# Fitting an antibody to a spore coat U domain

The antibody Fv studied here covers a largely nonpolar surface of a spore coat U domain-containing protein from Geminicoccus, where aromatic residues on strands lie beside a loop rich in glycine and proline. All structures and binding changes below come from computation, not experiment.

Target: MNWPWPIMLGVAVLLAGGGPARAGCGVQIAALSFGVIDTARTNQATGKVTIRCDEPQTVQVGLSAGGGGVERRLAGPGRDVIPYFVFAAPGGMLPWGDGAVIGPPVAATLDGSAAVDLPAYGVIPPVPGTQPGTYADSLLVTIIF

Starting design: VH: EVQLVESGGGLVQPGGSLRLSCAASGFTFDDYNIHWVRQAPGKGLEWVGLILPYNGNTIYDPKFQDRATISADNSKNTAYLQMNSLRAEDTAVYYCARSKYMIDFYWGQGTLVTVSS VL: DIQMTQSPSSLSASVGDRVTITCRASRDIKIFLNWYQQKPGKAPKVLIYYARFLEEGVPSRFSGSGSGTDYTLTISSLQPEDFATYYCLQQGGNVWTFGQGTKVEIK

Co-folded model of the target and the binder:
Amino acid sequence: MNWPWPIMLGVAVLLAGGGPARAGCGVQIAALSFGVIDTARTNQATGKVTIRCDEPQTVQVGLSAGGGGVERRLAGPGRDVIPYFVFAAPGGMLPWGDGAVIGPPVAATLDGSAAVDLPAYGVIPPVPGTQPGTYADSLLVTIIF
Amino acid sequence: EVQLVESGGGLVQPGGSLRLSCAASGFTFDDYNIHWVRQAPGKGLEWVGLILPYNGNTIYDPKFQDRATISADNSKNTAYLQMNSLRAEDTAVYYCARSKYMIDFYWGQGTLVTVSS
Amino acid sequence: DIQMTQSPSSLSASVGDRVTITCRASRDIKIFLNWYQQKPGKAPKVLIYYARFLEEGVPSRFSGSGSGTDYTLTISSLQPEDFATYYCLQQGGNVWTFGQGTKVEIK
Repeated sequence: MNWPWPIMLGVAVLLAGGGPARAGCGVQIAALSFGVIDTARTNQATGKVTIRCDEPQTVQVGLSAGGGGVERRLAGPGRDVIPYFVFAAPGGMLPWGDGAVIGPPVAATLDGSAAVDLPAYGVIPPVPGTQPGTYADSLLVTIIF
Repeated sequence: EVQLVESGGGLVQPGGSLRLSCAASGFTFDDYNIHWVRQAPGKGLEWVGLILPYNGNTIYDPKFQDRATISADNSKNTAYLQMNSLRAEDTAVYYCARSKYMIDFYWGQGTLVTVSS
Repeated sequence: DIQMTQSPSSLSASVGDRVTITCRASRDIKIFLNWYQQKPGKAPKVLIYYARFLEEGVPSRFSGSGSGTDYTLTISSLQPEDFATYYCLQQGGNVWTFGQGTKVEIK
């Protein structure tokens, strides 16, 4: 019989909050990509949110729940889904969210010139029996002033 | 190859103090939270608190906050639990455990603390 | 603080029975709940994390479900090695709280 293939997953999100920027802030994203996963094991990946603001300030940086609503899910062929989680630190206790459904936002302290890198740590639990295919989700990055 | 080894248990008199050690090996110590959990004989599990060795942040159950101190020495891959003002109800097996992302748990074997005159 | 109510405190069941253990949180913990098994004289071992995901190596007869405040561990066909005490742990707040435990006795 055929071998099941765990297939590449990518989470790519780009959106800075559209509200008036008191000092102007920009966001760059390095996507959270798991590559080809092993469905019998936990898979991990790292992404990054980079923030720069024109004035010194502390902001909260939120990640949305994505397309799954109350749970983060990578959407694949048909109605196939894979659950995943995103943390702000390897020892993080709660998933990185926007304060609504998933978890709290992450604080970033800007000095008005230097960029701040916020690593995103992704986790896919074991998902045996997952159909081969490409699985993806999109998260909105929100800056909360 | 992951190991967590608790030590420092034993007999203590009421009103005394105790310092427990949790020696870690086989993993990157400051990537994990280190928890202290206790279990009185014949009773359930009770979470005491945690430390994140990366930055030294601690969180305690309020029941212990006034007399328990959790610390870590990253150069020794070791976490500590200091407890003061011990009472008979503090008699328990004390476990340390690691976790990250609220997963990847591993528990030590525990060390018994007996508070008795 | 978030209080956990685990029930039943003990149960007796035969090999092959379906066993259900519940935990209820005093407020929404958003699936941040683990289940642990503890055998006498041993440290606890995680079975399920995030309410429903099995740890590697845990038999598929174990399953978890629930959301919000109500969570359930099910053993679909009890085996002799499943004699143990089971605990839930809520991780929905900064302070973590175990349920009181459920002792499962096999006849």

H: and L: mark the binder's heavy and light chains, and unprefixed residues are the target's. Numbering is sequential along each chain.

## 1. H:I34M, L:F32L and L:W96L

H:I34 has no steady target contact, L:F32 rests on L94 and P95, and L:W96 meets M93. Do these changes bring any binding benefit?

Prediction: No benefit, no harm. Both leucines keep those contacts and H:M34 adds none, while H:M102 loses F87. Aromatic rings seem dispensable here, but the starting design stays.

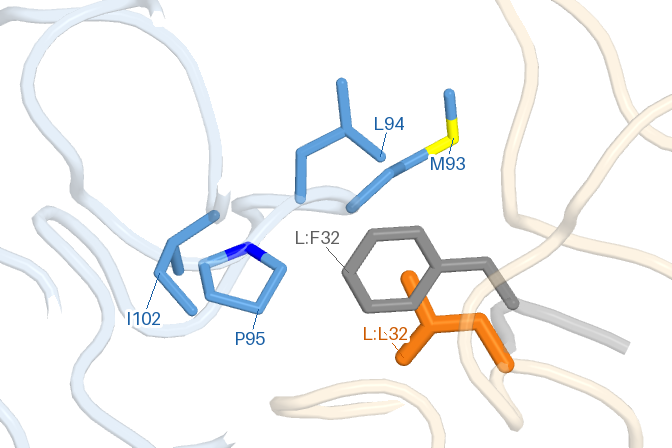
L:F32L near M93, L94 and P95, with the old side chain gray, the new one orange and target residues blue. Only one of the repeated predictions is pictured each time, with dashes for its possible hydrogen bonds; the discussion ignores those that don't recur across predictions.

## 2. L:R52Y and L:E56Y

L:R52 forms a salt bridge with E71, and L:E56 grazes A40 and R41. Is this mutant a better binder than the best design so far?

Prediction: No, a poorer one. It cannot be placed reliably on the target. Losing the salt bridge may matter, but neither change is tested alone.

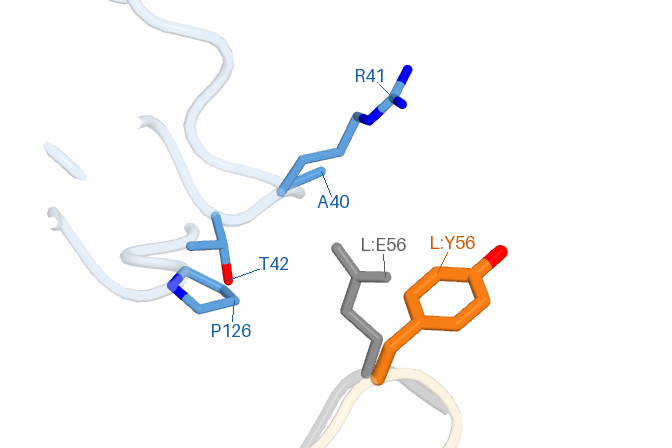
L:E56Y laid onto the earlier design's pose, near A40, R41, T42 and P126.

## 3. H:Y101F

H:Y101, in CDR-H3, sits against F87, P90, Y121 and V123, with a backbone hydrogen bond to P90. Will the mutant bind worse?

Prediction: No, better, and the change is kept. Phenylalanine preserves these contacts and adds Q44. This mostly nonpolar site probably prefers a ring without a hydroxyl to bury.

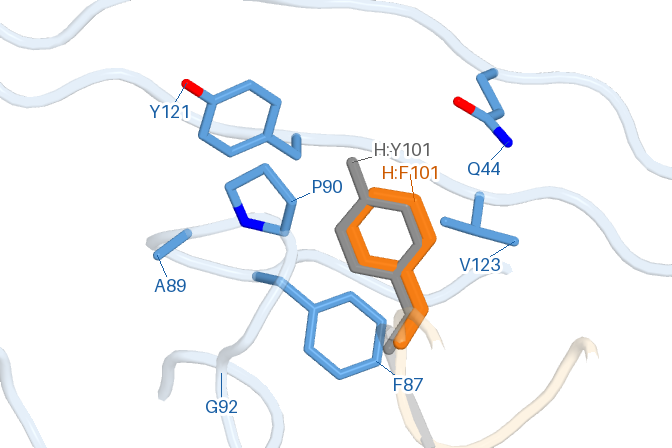
H:Y101F among Q44, F87, P90, Y121 and V123.

## 4. H:L52E and L:Y50W

H:L52 lies against G91, and L:Y50 against F85. Are these changes likely to strengthen binding?

Prediction: Yes, likely, and both carry forward. L:W50 spans F85, F87 and V123, while H:E52 only brushes M93. CDR-H3 trades its backbone bond to P90 for bonds to G91 and G92, and H:N33 loses its bond to G91. The broader ring may help, though its share is unknown.

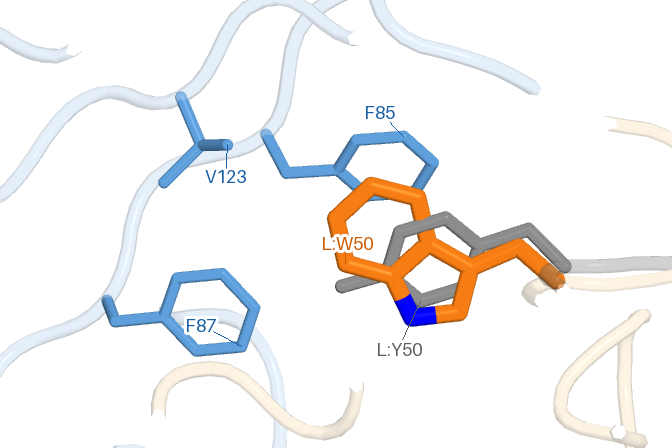
L:Y50W beside F85, F87 and V123.

## 5. H:L50I

H:L50, in CDR-H2, touches M93. Would isoleucine make the binder better?

Prediction: Probably, yes, so it stays. H:I50 still meets M93, which H:N33 now reaches and H:M102 leaves. H:N33 and H:E52 gain hydrogen bonds to the backbone of G91 and G92, respectively. Branching nearer the backbone may seat the target loop better.

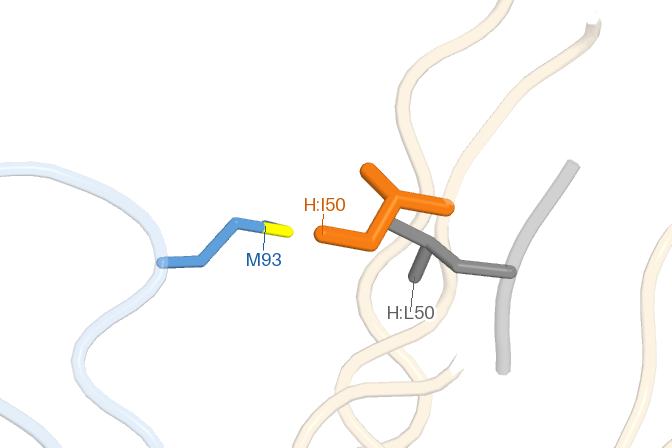
H:L50I beside M93.

## 6. H:Y54K

H:Y54 leans on P90. Is there any binding benefit from lysine?

Prediction: None; it is a liability. H:K54 finds no steady partner, and H:E52 loses its bonds to the G92 and M93 backbone. A flexible, charged side chain probably covers proline poorly.

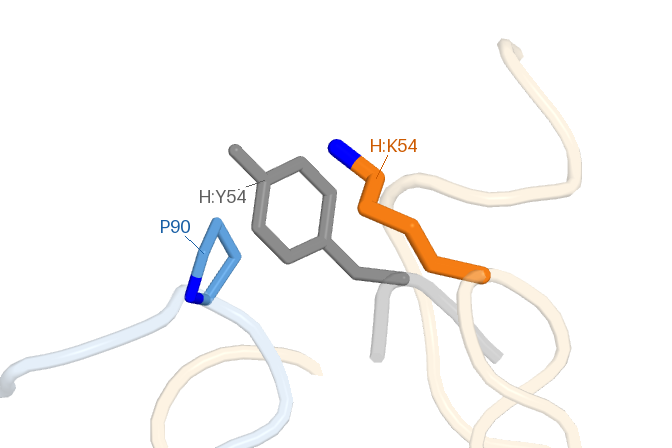
H:Y54K near P90.

## 7. H:E52Y, H:I59W and H:M102F

H:E52 bonds to the G92 and M93 backbone, H:I59 touches M93 and L94, and H:M102 touches F87 and P95. Does this mutant outdo the best design so far?

Prediction: No, it binds less well. H:Y52 meets A89 and G91, H:W59 meets G92 and M93, and H:F102 covers M93, L94 and P95. The added rings may not repay glutamate's lost hydrogen bonds.

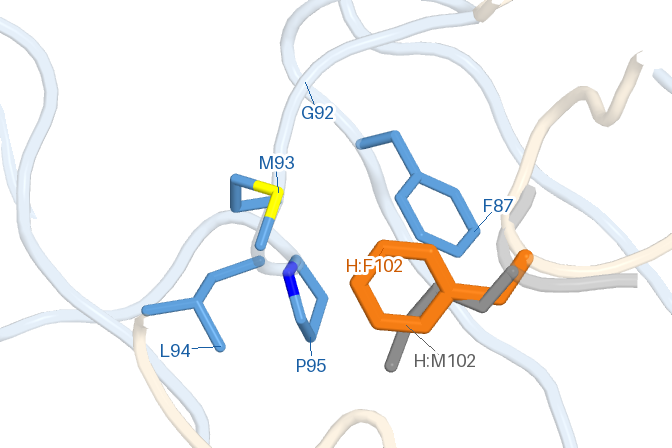
H:M102F near F87, M93, L94 and P95.

## 8. H:I50L and H:I59L

Both isoleucines touch M93, and H:I59 also reaches L94. Will the mutant bind worse?

Prediction: Yes, far worse. Both leucines meet M93, but H:L59 misses L94 and H:E52 loses its backbone bonds. Side-chain shape seems to matter, as in mutant 5, although the cost of H:I59L alone is unknown.

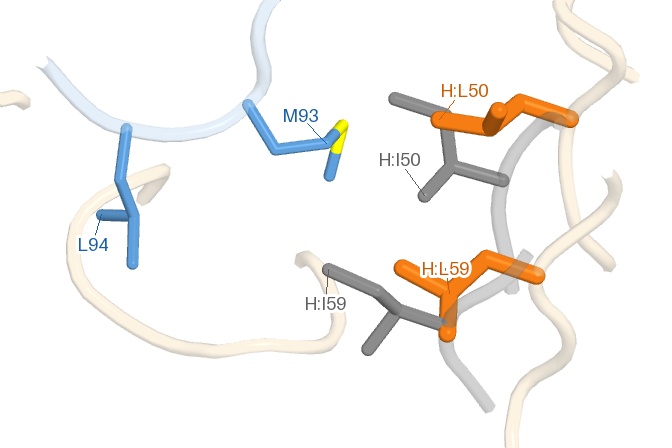
H:I50L and H:I59L beside M93 and L94.

## 9. H:D30T, L:K30N and L:F53S

H:D30 grazes P90, L:K30 touches V101 and bonds to its backbone, and L:F53 rests on P125. Is stronger binding likely?

Prediction: Yes, and all three are kept. L:N30 bonds to the V70 backbone and touches E71. H:T30 still grazes P90, L:S53 skims P125 and P126, and L:W50 regains V123. Shorter light-chain side chains may fit this edge better, but no change is isolated.

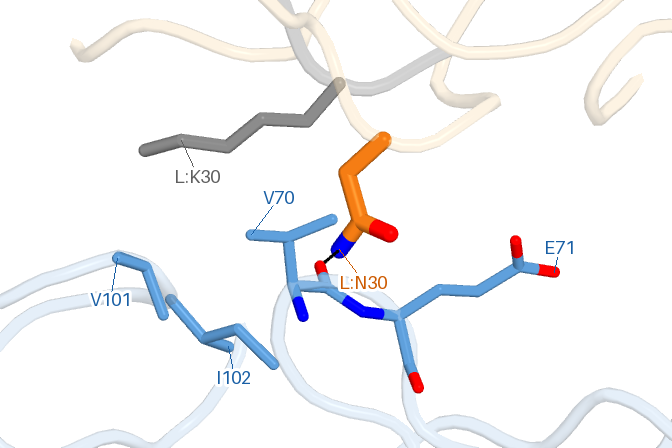
L:K30N near V70, E71 and V101.

## 10. H:M102G and L:N94P

H:M102 contacts F87 and P95, while L:N94 brushes L94. Would these changes improve the binder?

Prediction: Probably not; it looks unchanged, and neither is kept. H:G102 only skims G92, and L:P94 still brushes L94. New contacts elsewhere, with A89, T42 and P126, may offset the missing methionine.

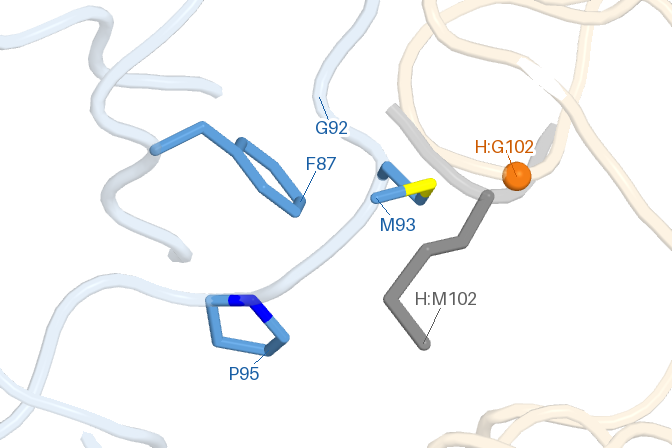
H:M102G near F87, G92, M93 and P95.

## 11. H:E52Y and L:N30S

H:E52 bonds to the backbone of G92 and M93, and L:N30 to that of V70. Is there any binding benefit here?

Prediction: None; the pair is a large liability. H:Y52 bonds to G91 instead, L:S30 scarcely reaches V70 and V101, and H:D31 loses its bond to G91. As in mutant 7, disturbing the loop's hydrogen bonds is a plausible cause, though H:E52Y never appears alone.

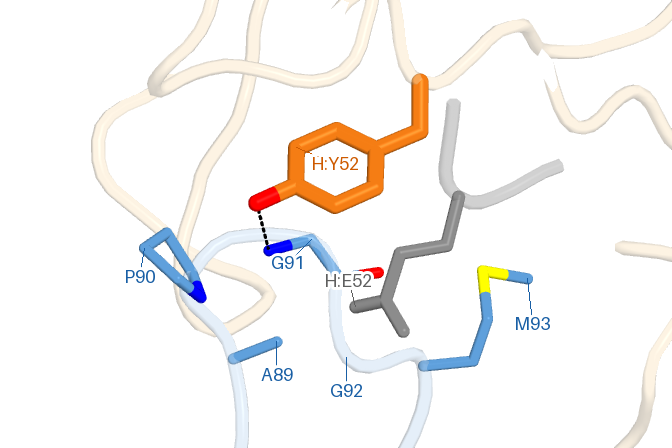
H:E52Y beside G91, G92 and M93.

## 12. H:P53L and H:I103R

H:P53 has no steady target contact, and H:I103 just reaches T42. Is this a better binder than the best design so far?

Prediction: Yes, and both changes carry forward. H:R103 hydrogen-bonds to T42, while H:L53 stays clear of the target. L:W50 gains T42 and L:S53 gains P126, though L:N30 loses its V70 bond. Arginine's long polar reach may help, but so might replacing proline.

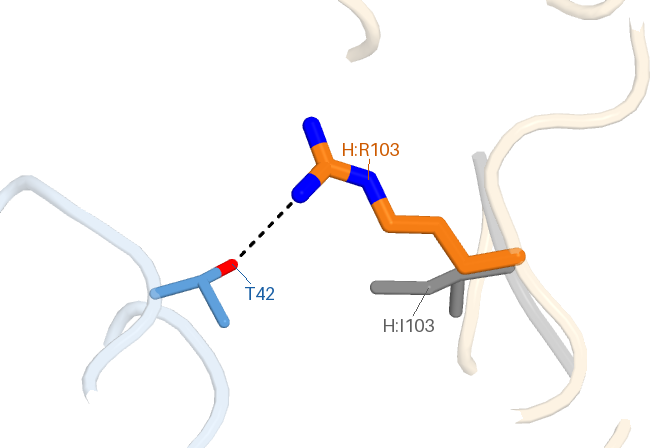
H:I103R beside T42.

## 13. H:D31N, H:Y54K and H:N55L

H:D31 and H:Y54 touch P90, H:D31 also bonds to the G91 backbone, and H:N55 grazes A89. Will the mutant bind worse?

Prediction: Yes, worse. Those contacts survive and H:L55 settles against A89, so contacts do not explain the result. Mutant 6 makes lysine a suspect.

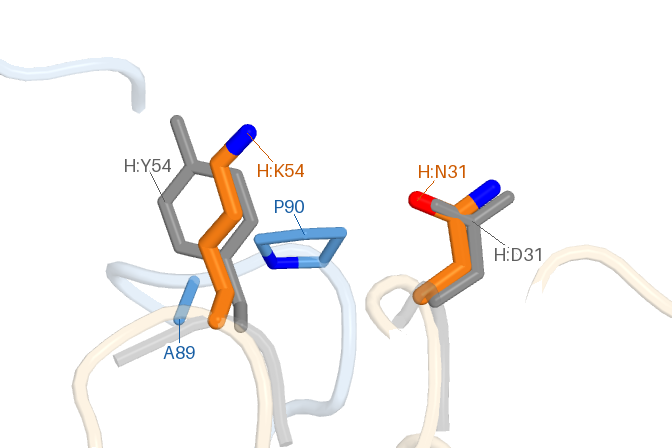
H:D31N and H:Y54K near A89 and P90.

## 14. H:N55D and H:D104V

H:N55 skims A89, and H:D104 has no steady target contact. Are these changes likely to strengthen binding?

Prediction: No, they are probably neutral, and neither is kept. Neither new residue engages the target, which may explain the tolerance.

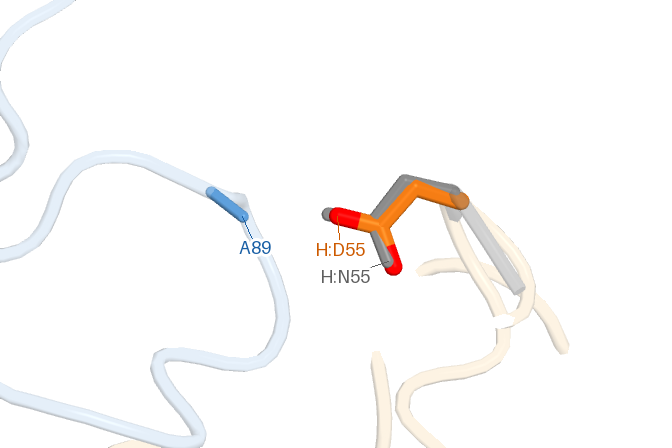
H:N55D near A89.

## 15. H:F101G

H:F101 touches Q44, F87, P90, G91, G92, Y121 and V123, and bonds to the G91 backbone. Would glycine make the binder better?

Prediction: Probably not; it looks far worse. No dependable binding arrangement emerges. The ring likely anchors the interface by joining the target's strands and loop.

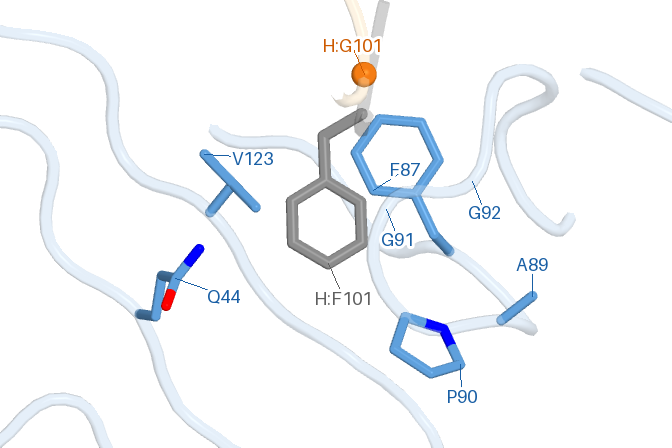
H:F101G among Q44, F87, P90, G91 and V123.

## 16. H:Y54V, L:Q91L and L:V95P

H:Y54 rests on P90, while L:Q91 and L:V95 lack steady target contacts. Does this set bring any binding benefit?

Prediction: No gain and no loss, so it is not kept. H:V54 still covers P90, and the other two remain out of contact. A nonpolar surface, aromatic or not, may suffice against this proline.

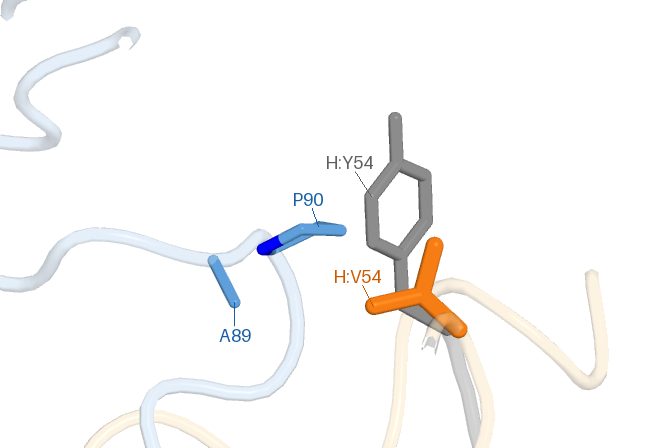
H:Y54V near A89 and P90.

## What the target wants

The best design overall is mutant 12, predicted to bind far better than the start. It carries H:D30T, H:L50I, H:L52E, H:P53L, H:Y101F, H:I103R, L:K30N, L:Y50W and L:F53S.

Final design: VH: EVQLVESGGGLVQPGGSLRLSCAASGFTFTDYNIHWVRQAPGKGLEWVGIIELYNGNTIYDPKFQDRATISADNSKNTAYLQMNSLRAEDTAVYYCARSKFMRDFYWGQGTLVTVSS VL: DIQMTQSPSSLSASVGDRVTITCRASRDINIFLNWYQQKPGKAPKVLIYWARSLEEGVPSRFSGSGSGTDYTLTISSLQPEDFATYYCLQQGGNVWTFGQGTKVEIK

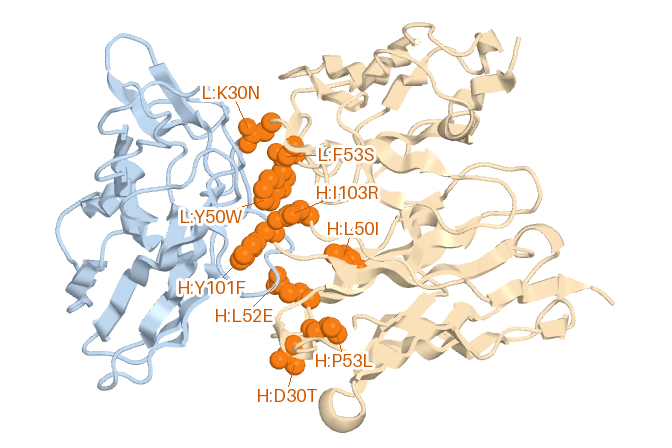
The final complex, with the target pale blue, the binder pale orange and changed side chains as orange spheres.

The predictions favor phenylalanine at H:101, between F87, Y121, V123 and the P90 loop, and isoleucine at H:50 against M93. That loop's exposed backbone suits hydrogen-bonding partners at H:31, H:33 and H:52, while P90 suits a nonpolar face at H:54.

With less certainty, because they were tested only in groups, the predictions favor glutamate at H:52, isoleucine at H:59, tryptophan at L:50 over F85 and V123, arginine at H:103 near T42, and asparagine at L:30 beside E71.

They argue against glycine at H:101 and lysine at H:54. They also disfavor combinations that put tyrosine at H:52, leucine at both H:50 and H:59, or tyrosine at both L:52 and L:56.